Scientist: The target is TssJ, a type VI secretion system lipoprotein from Paenalcaligenes: MKNTAKSRRYVLALFLSASAYCLSGCAATENQLAIPYAIQLVGTADQNLTQQNQAAPLQITVFQLRAADRFEAADYFGLVQQPQQVLGDQLLGHEAVVVEPEQKQWVSSSGDVNARYVGVVAGYRDLNQSQWRLVMPLPEAKKTNIYKFWQFSPKQAEVRVVLTRQGLQLDSSF

The starting minibinder is: MKVNLVKYKGYYYLWVFAKNKKGNPIQPFQFKLDKNGKIVYDLPDEYSEEEYKEAYKKAKEAYKEEVSK

In silico complex, binder last:
């Protein structure tokens, strides 16, 4: 008779302790994953025209961002010359490439679990007459295909940005 | 005049930026230099000779600073 009463009390205590550990363990394991991504930059024959209608190279800077508000508020020169000062802790990484007329370049990242946006800026000759800035929300690993410009391959999410006469343009036909 | 320099795939690309007469930001001069600092491409637009010479001087100074790192 003594062993039966003791065993029920210990079984109840062990069951409650196991439940608490399960809940703590599940809450402590993160569900955030970094998504690898790539941006194809497509230069054009009439990108970045001079006054004599000659196409010129463009500096393209790609920013990996925690938030987009400082990126959207900044001027071009602050972003490319002093990105850390301008963006602060919203800046997770940045990379500059050069795209010559009619040239294609890829910019890729393995991703960052804290990244929420990709910013793209282009050093057009006349910034006031050009769409020199884009920002895109990054797709999330657990969300479905609601990001209409991102194409998904086995390796990464991909998007195409065309360097047009008028500025940066997302390619909806990509 | 301020200069933005990017070393990319064995070339030095330099953009010289300023404000136009309305105060808007522009990049009126561009240079592409080879690994030895020789001009491969420059902006074909014609501004005054003084403006071009100043821009070229600034671009070469930025190049020399970059290669001395």
């Amino acid at each position: 008779m003594k062993n039966t009463a003791k065993s029920r009390r210990y079984v109840l205590a062990l069951f409650l302790s196991a439940s608490a550990y399960c809940l703590s363990g599940c809450a402590a394991t993160e569900n955030q994953l970094a998504i690898p991504y790539a941006i194809q930059l497509v230069g054009t024959a009439d990108q970045n025209l001079t006054q004599q209608n000659q196409a010129a190279p463009l500096q393209i800077t790609v920013f990996q961002l925690r938030a987009a508000d400082r990126f959207e508020a900044a001027d071009y020169f602050g972003l490319v010359q002093q990105p850390q000062q301008v963006l602060g802790d919203q800046l997770l990484g940045h990379e500059a490439v050069v795209v010559e007329p009619e040239q294609k370049q890829w910019v890729s990242s393995s991703g960052d679990v804290n990244a929420r946006y990709v910013g793209v800026v282009a050093g057009y000759r006349d910034l006031n007459q050009s769409q020199w800035r884009l920002v895109m929300p990054l797709p999330e690993a657990k969300k479905t295909n609601i990001y209409k410009f991102w194409q998904f391959s086995p390796k990464q999410a991909e998007v195409r940005v065309v360097l047009t006469r008028q500025g940066l343009q997302l390619d909806s036909s990509f | 005049m301020k200069v933005n320099l990017v070393k990319y795939k064995g070339y030095y690309y330099l953009w010289v930026f300023a404000k136009n007469k309305k105060g808007n930001p522009i990049q009126p001069f561009q240079f592409k230099l080879d690994k030895n600092g020789k001009i491969v491409y420059d902006l074909p637009d014609e501004y005054s000779e003084e403006e071009y010479k100043e821009a070229y001087k600034k671009a070469k100074e930025a190049y020399k600073e970059e290669v001395s790192k």

Colleague: Every structure and outcome here is a computer prediction, unconfirmed by experiment.

Scientist: The first trial makes the binder swaps Tyr13→Ser and Phe17→Leu. What do the original rings touch?

Colleague: Tyr13 lies against target Pro57 and Val98 and hydrogen-bonds to Glu100, while Phe17 meets target Phe77. The pair scores far below the start and is dropped. No reliable pose emerges. The smaller side chains probably leave gaps, but neither swap can be blamed alone.

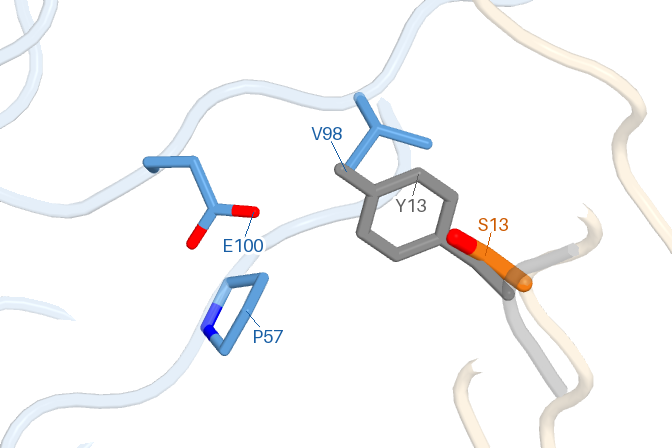
Binder Tyr13→Ser, with the old side chain gray, the new one orange and target Pro57, Val98 and Glu100 blue. Only one of the repeated predictions is pictured each time, with dashes for its possible hydrogen bonds; some don't hold up in repeat predictions, and the text doesn't count them.

Scientist: What about Asp45→Phe with Tyr47→Ala, in a binder loop?

Colleague: Asp45 touches target Thr50, hydrogen-bonds to the Gln51 backbone and forms a salt bridge with Arg125. Tyr47 grazes target Gln51. The calculation disfavors the pair, so the start stays. Phe45 rests on Thr50 and Arg125 without those polar bonds, whose loss may contribute.

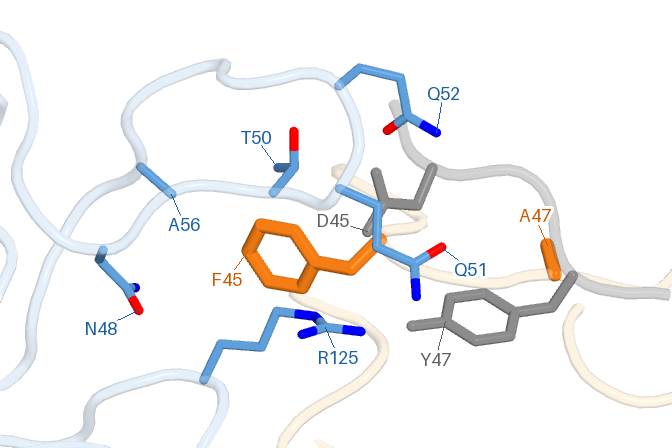
Asp45→Phe and Tyr47→Ala near target Thr50, Gln51 and Arg125.

Scientist: And Phe17→Trp alone, at the second-strand position facing target Phe77?

Colleague: It is expected to help and becomes the running best. Trp17 keeps Phe77 and adds target Tyr76, Gly123 and Leu127. The larger ring likely fills this mostly hydrophobic patch better.

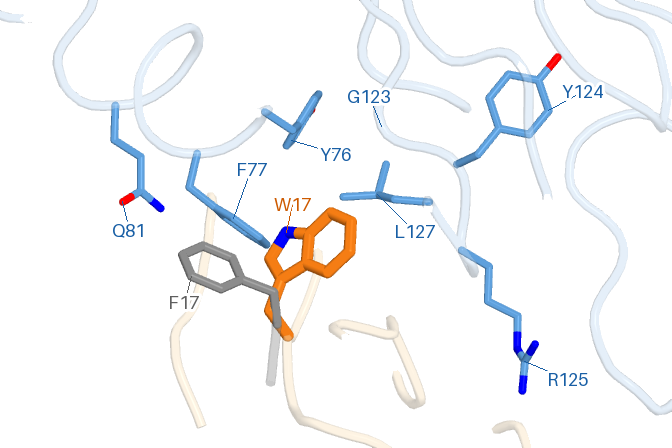
Phe17→Trp among target Tyr76, Phe77, Gly123 and Leu127.

Scientist: How do Lys19→Leu and Asp45→Glu fare on top of that?

Colleague: Lys19, in the second strand, has no lasting target contact, while Asp45 pairs with target Arg125. The design scores above the running best, and both swaps carry forward. Leu19 gains no stable contact and Glu45 only brushes target Gln52. Elsewhere, binder Lys2 reaches target Phe77, and binder Val3 and Asn4 hydrogen-bond to target Gln81. A shifted pose may matter, since the swapped residues' contacts don't explain the gain.

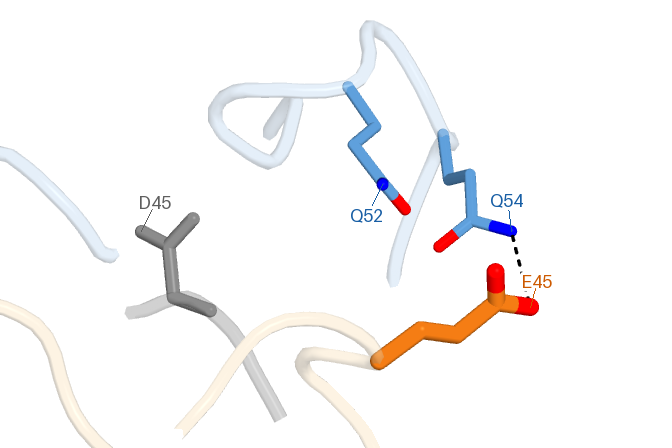
Asp45→Glu near target Gln52 and Gln54, with the old binder overlaid on the new pose.

Scientist: What happens with Lys2→Gly and Lys32→Tyr?

Colleague: Lys2, in the first strand, leans on target Phe77, and Lys32, in the third, forms a salt bridge with target Glu100. The pair is strongly disfavored and discarded. Gly2 loses contact, Tyr32 meets target Pro57 instead, and the Gln81 hydrogen bonds vanish. Either the lost charge pair or a looser strand could be responsible.

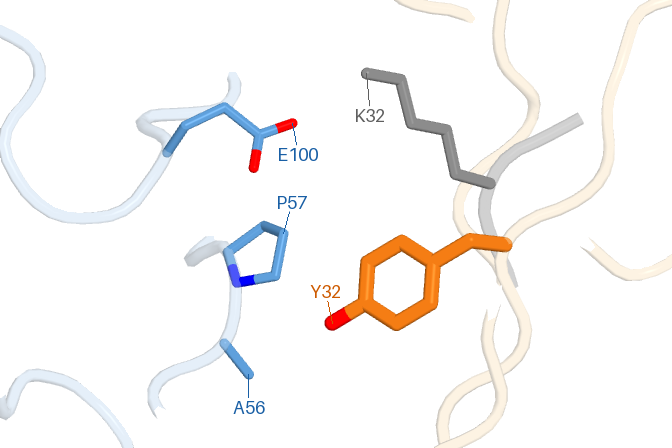
Lys32→Tyr beside target Ala56, Pro57 and Glu100.

Scientist: Binder Glu45 only skims target Gln52. What does reverting it, Glu45→Asp, do?

Colleague: It scores about level, so Glu45 stays. Asp45 regains its bonds to target Gln51 and Arg125 without benefit, suggesting that Leu19 drove the earlier gain indirectly.

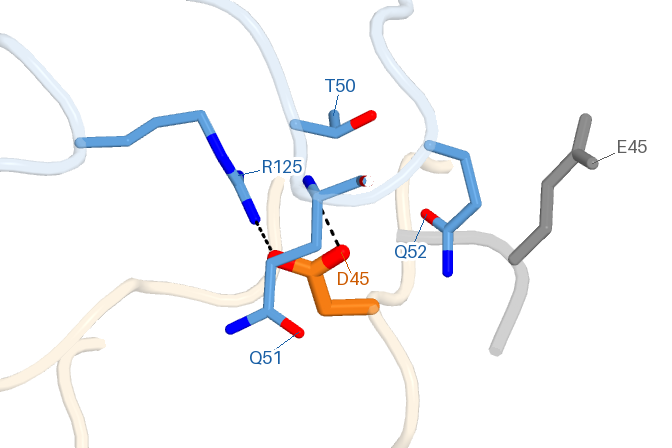
Glu45→Asp near target Gln51 and Arg125, with the old binder overlaid on the new pose.

Scientist: What about Asn24→Asp and Pro28→Tyr in the binder's third strand?

Colleague: Asn24 has no persistent contact in the running best. Pro28 touches target Arg125 and hydrogen-bonds to it through its own backbone. The calculation favors the pair, and both are kept. Asp24 hydrogen-bonds to target Asn128, while Tyr28 hardly reaches Arg125. Binder Ile26 now meets Arg125, and binder Trp15 bonds to the target's Pro57 backbone. Better seating is plausible, though the swaps share the credit.

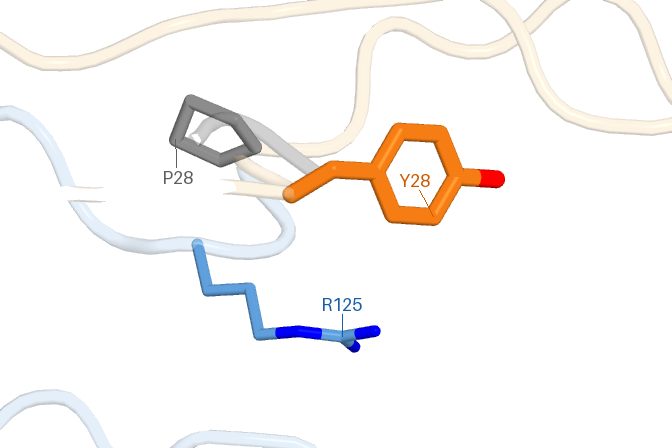
Pro28→Tyr beside target Arg125.

Scientist: And Asn4→Leu in the first strand?

Colleague: Asn4 sits loosely by target Gln59, Tyr76, Phe77, Val80 and Gln81. The swap is predicted to be neutral and is left out. Leu4 settles against Phe77 and Gln81, where extra packing apparently adds little.

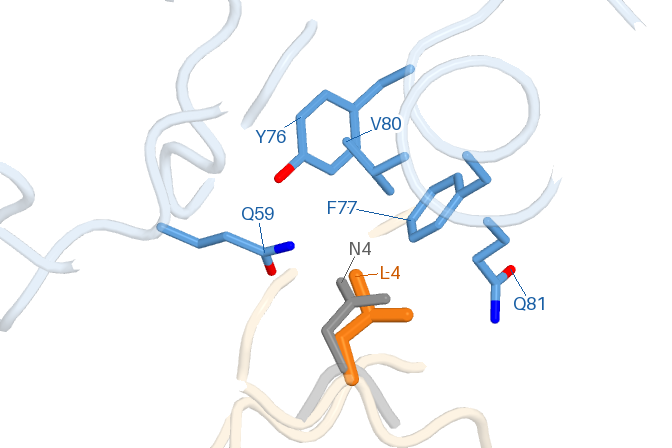
Asn4→Leu near target Phe77 and Gln81.

Scientist: Suppose that loosely placed residue changes as Asn4→Glu, together with Gln27→Tyr.

Colleague: Gln27, in the third strand, hydrogen-bonds to target Asn48 and the Gly123 backbone, and pairs backbone to backbone with Arg125. This trial scores far below the running best and is dropped. Glu4 bonds to target Gln59 and Tyr76, but Tyr27 merely grazes Arg125. The bulky ring probably cannot reproduce glutamine's polar network.

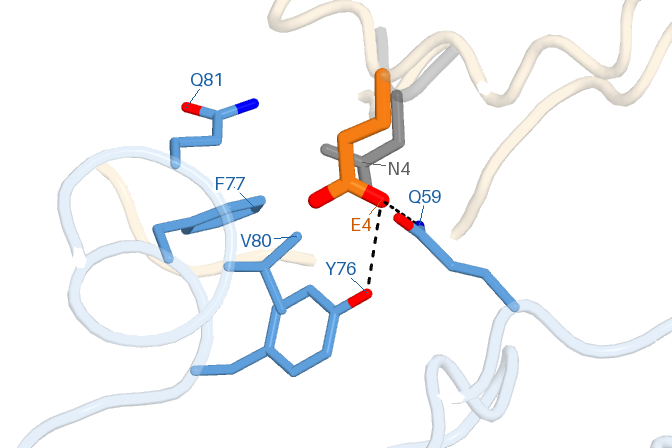
Asn4→Glu near target Gln59, Tyr76 and Gln81.

Scientist: What if Asn4→Glu comes with Val6→Met instead?

Colleague: Val6, along the same strand, rests on target Gln59, Ala96 and Val98. The result is about even, and neither swap is kept. Met6 adds target Val97 and Glu4 bonds to target Tyr76, but binder Lys9 loses its bond to target Gln105. Glu4 looks tolerable, which points toward Tyr27 in the previous trial.

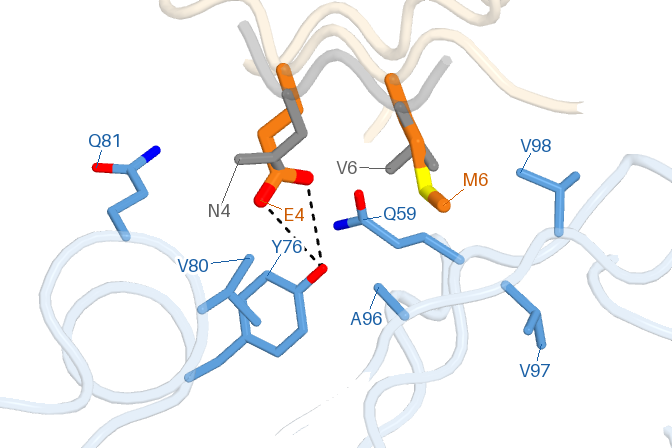
Val6→Met and Asn4→Glu near target Gln59, Tyr76, Val97 and Val98.

Scientist: Binder Asp24 hydrogen-bonds to target Asn128. How does Asp24→Ser compare?

Colleague: It is expected neither to help nor to hurt, so Asp24 remains. Serine makes the same link, suggesting the negative charge is unnecessary.

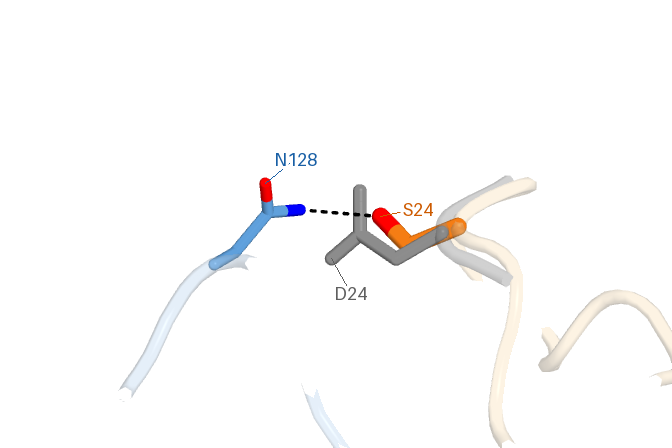
Asp24→Ser beside target Asn128.

Scientist: And Tyr28→Glu, where the ring lightly touches target Arg125?

Colleague: The calculation has no real preference, and Tyr28 stays. Glu28 forms no lasting contact despite the nearby positive charge, so this side chain seems to contribute little directly.

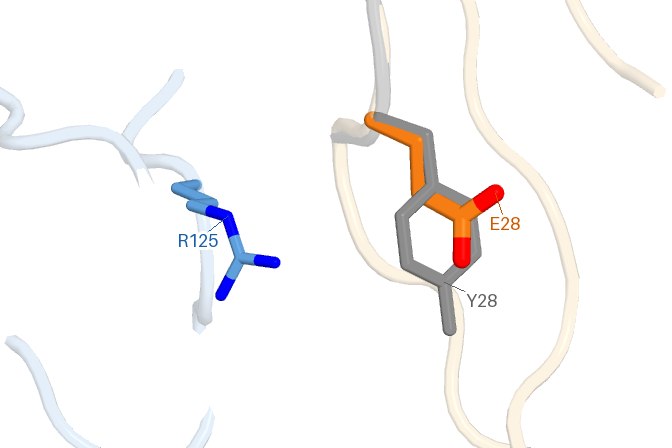
Tyr28→Glu beside target Arg125.

Scientist: What does Asn4→Asp do, given asparagine's glancing contacts around target Gln81?

Colleague: It scores alongside the running best and is not adopted. Asp4 hydrogen-bonds to Gln81, perhaps only replacing bonds to water.

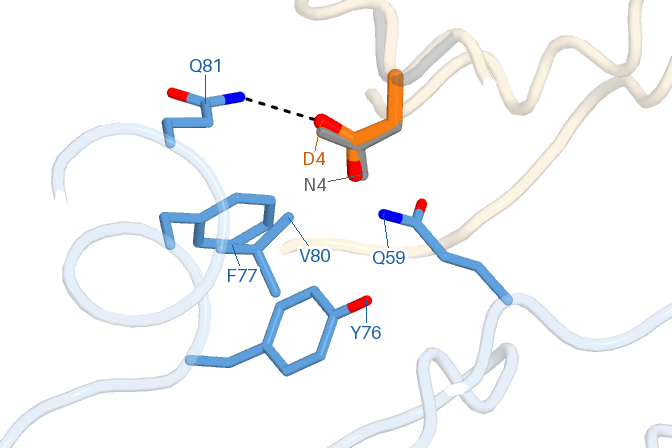
Asn4→Asp near target Gln59, Tyr76 and Gln81.

Scientist: How about Gln30→Asn with Glu45→Asp?

Colleague: Gln30, in the third strand, touches target Ala56. In the current pose, Glu45 reaches target Thr50, the Gln51 backbone and Arg125. Shortening both makes little predicted difference, so neither is kept. Asn30 loosens against Ala56, while Asp45 preserves the hydrogen bond and salt bridge. Either acid appears to serve.

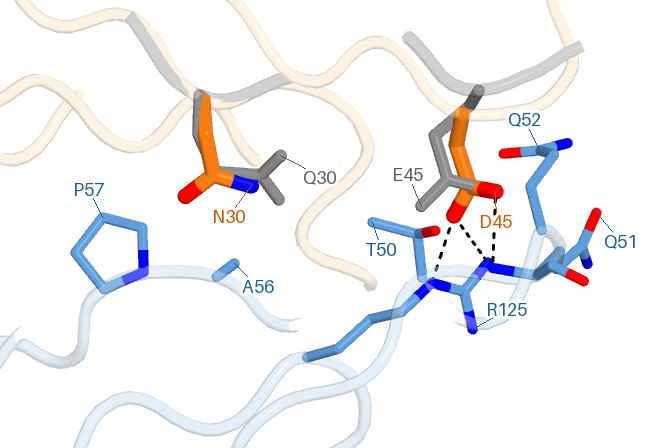
Glu45→Asp and Gln30→Asn near target Gln51, Ala56 and Arg125.

Scientist: And Pro44→Lys in the binder loop?

Colleague: Pro44 just brushes target Gln52 and Gln54. The designs score about the same, and proline stays. Lys44 only skims Gln52, so the position is probably peripheral.

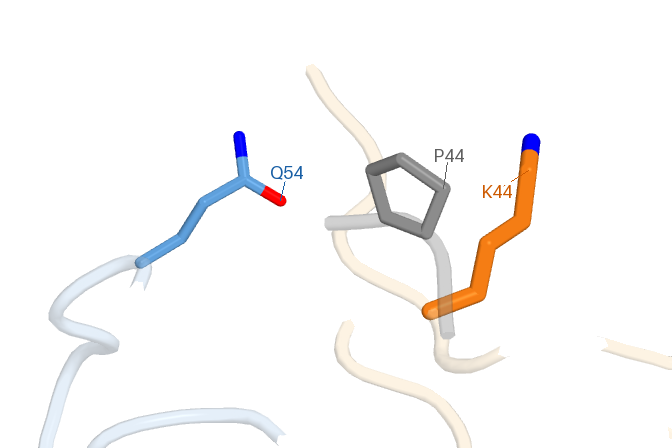
Pro44→Lys beside target Gln54.

Scientist: What comes of Tyr8→Leu with Tyr13→Arg?

Colleague: Tyr8, in the first strand, covers target Val97 and Val98 and hydrogen-bonds to Gln105. Tyr13 engages target Pro57, Val98 and Glu100. The pair is expected to hurt greatly and is rejected. Leu8 keeps only Val98, while Arg13 retains Pro57 and forms a salt bridge with Glu100. That charge pair likely cannot make up for lost aromatic packing, though the swaps' effects aren't separated.

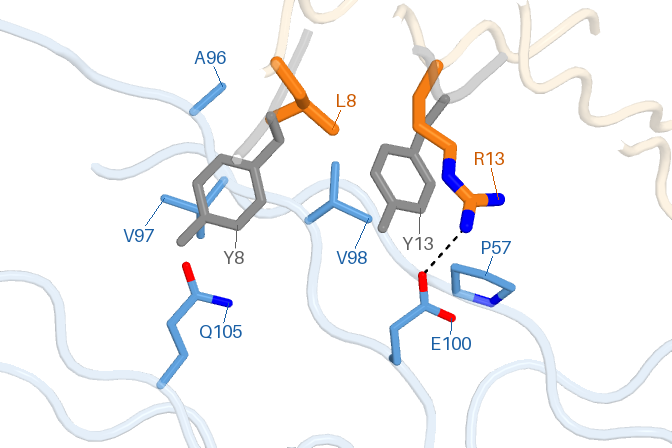
Tyr13→Arg and Tyr8→Leu near target Pro57, Val98, Glu100 and Gln105.

Scientist: Which design is best overall?

Colleague: The one carrying Phe17→Trp, Lys19→Leu, Asn24→Asp, Pro28→Tyr and Asp45→Glu. It scores far above the start, with a confidently predicted interface. Its sequence is: MKVNLVKYKGYYYLWVWALNKKGDPIQYFQFKLDKNGKIVYDLPEEYSEEEYKEAYKKAKEAYKEEVSK

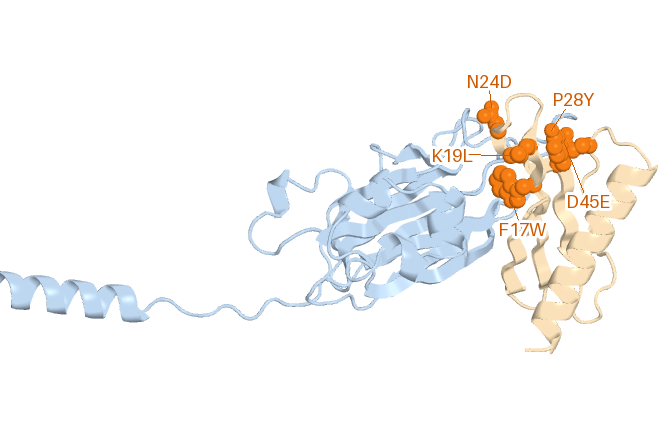
The final complex, with the target pale blue, the binder pale orange and side chains that differ from the start as orange spheres.

Scientist: So what does this target want from a binder?

Colleague: The predictions favor aromatic packing bordered by well-placed polar groups. The clearest case is tryptophan at binder position 17, against target Phe77, Gly123 and Leu127. Binder Tyr8, Tyr13 and the never-varied Trp15, with a hydrophobic residue at 6, cover the target surface around Pro57 and Val98.

Among polar contacts, the favored design has binder Gln27 bonding to target Asn48, Gly123 and Arg125, and binder Lys32 facing target Glu100. It also has a hydrogen-bonding residue at 24 for target Asn128, and an acid at 45 near target Arg125. Binder Leu19 seems useful for reasons the contacts don't reveal, while positions 4 and 44 appear tolerant.

The predictions argue against shrinking or removing the central rings, and against putting bulky aromatics at 27, 32 or 45, although each of these warnings comes from paired swaps.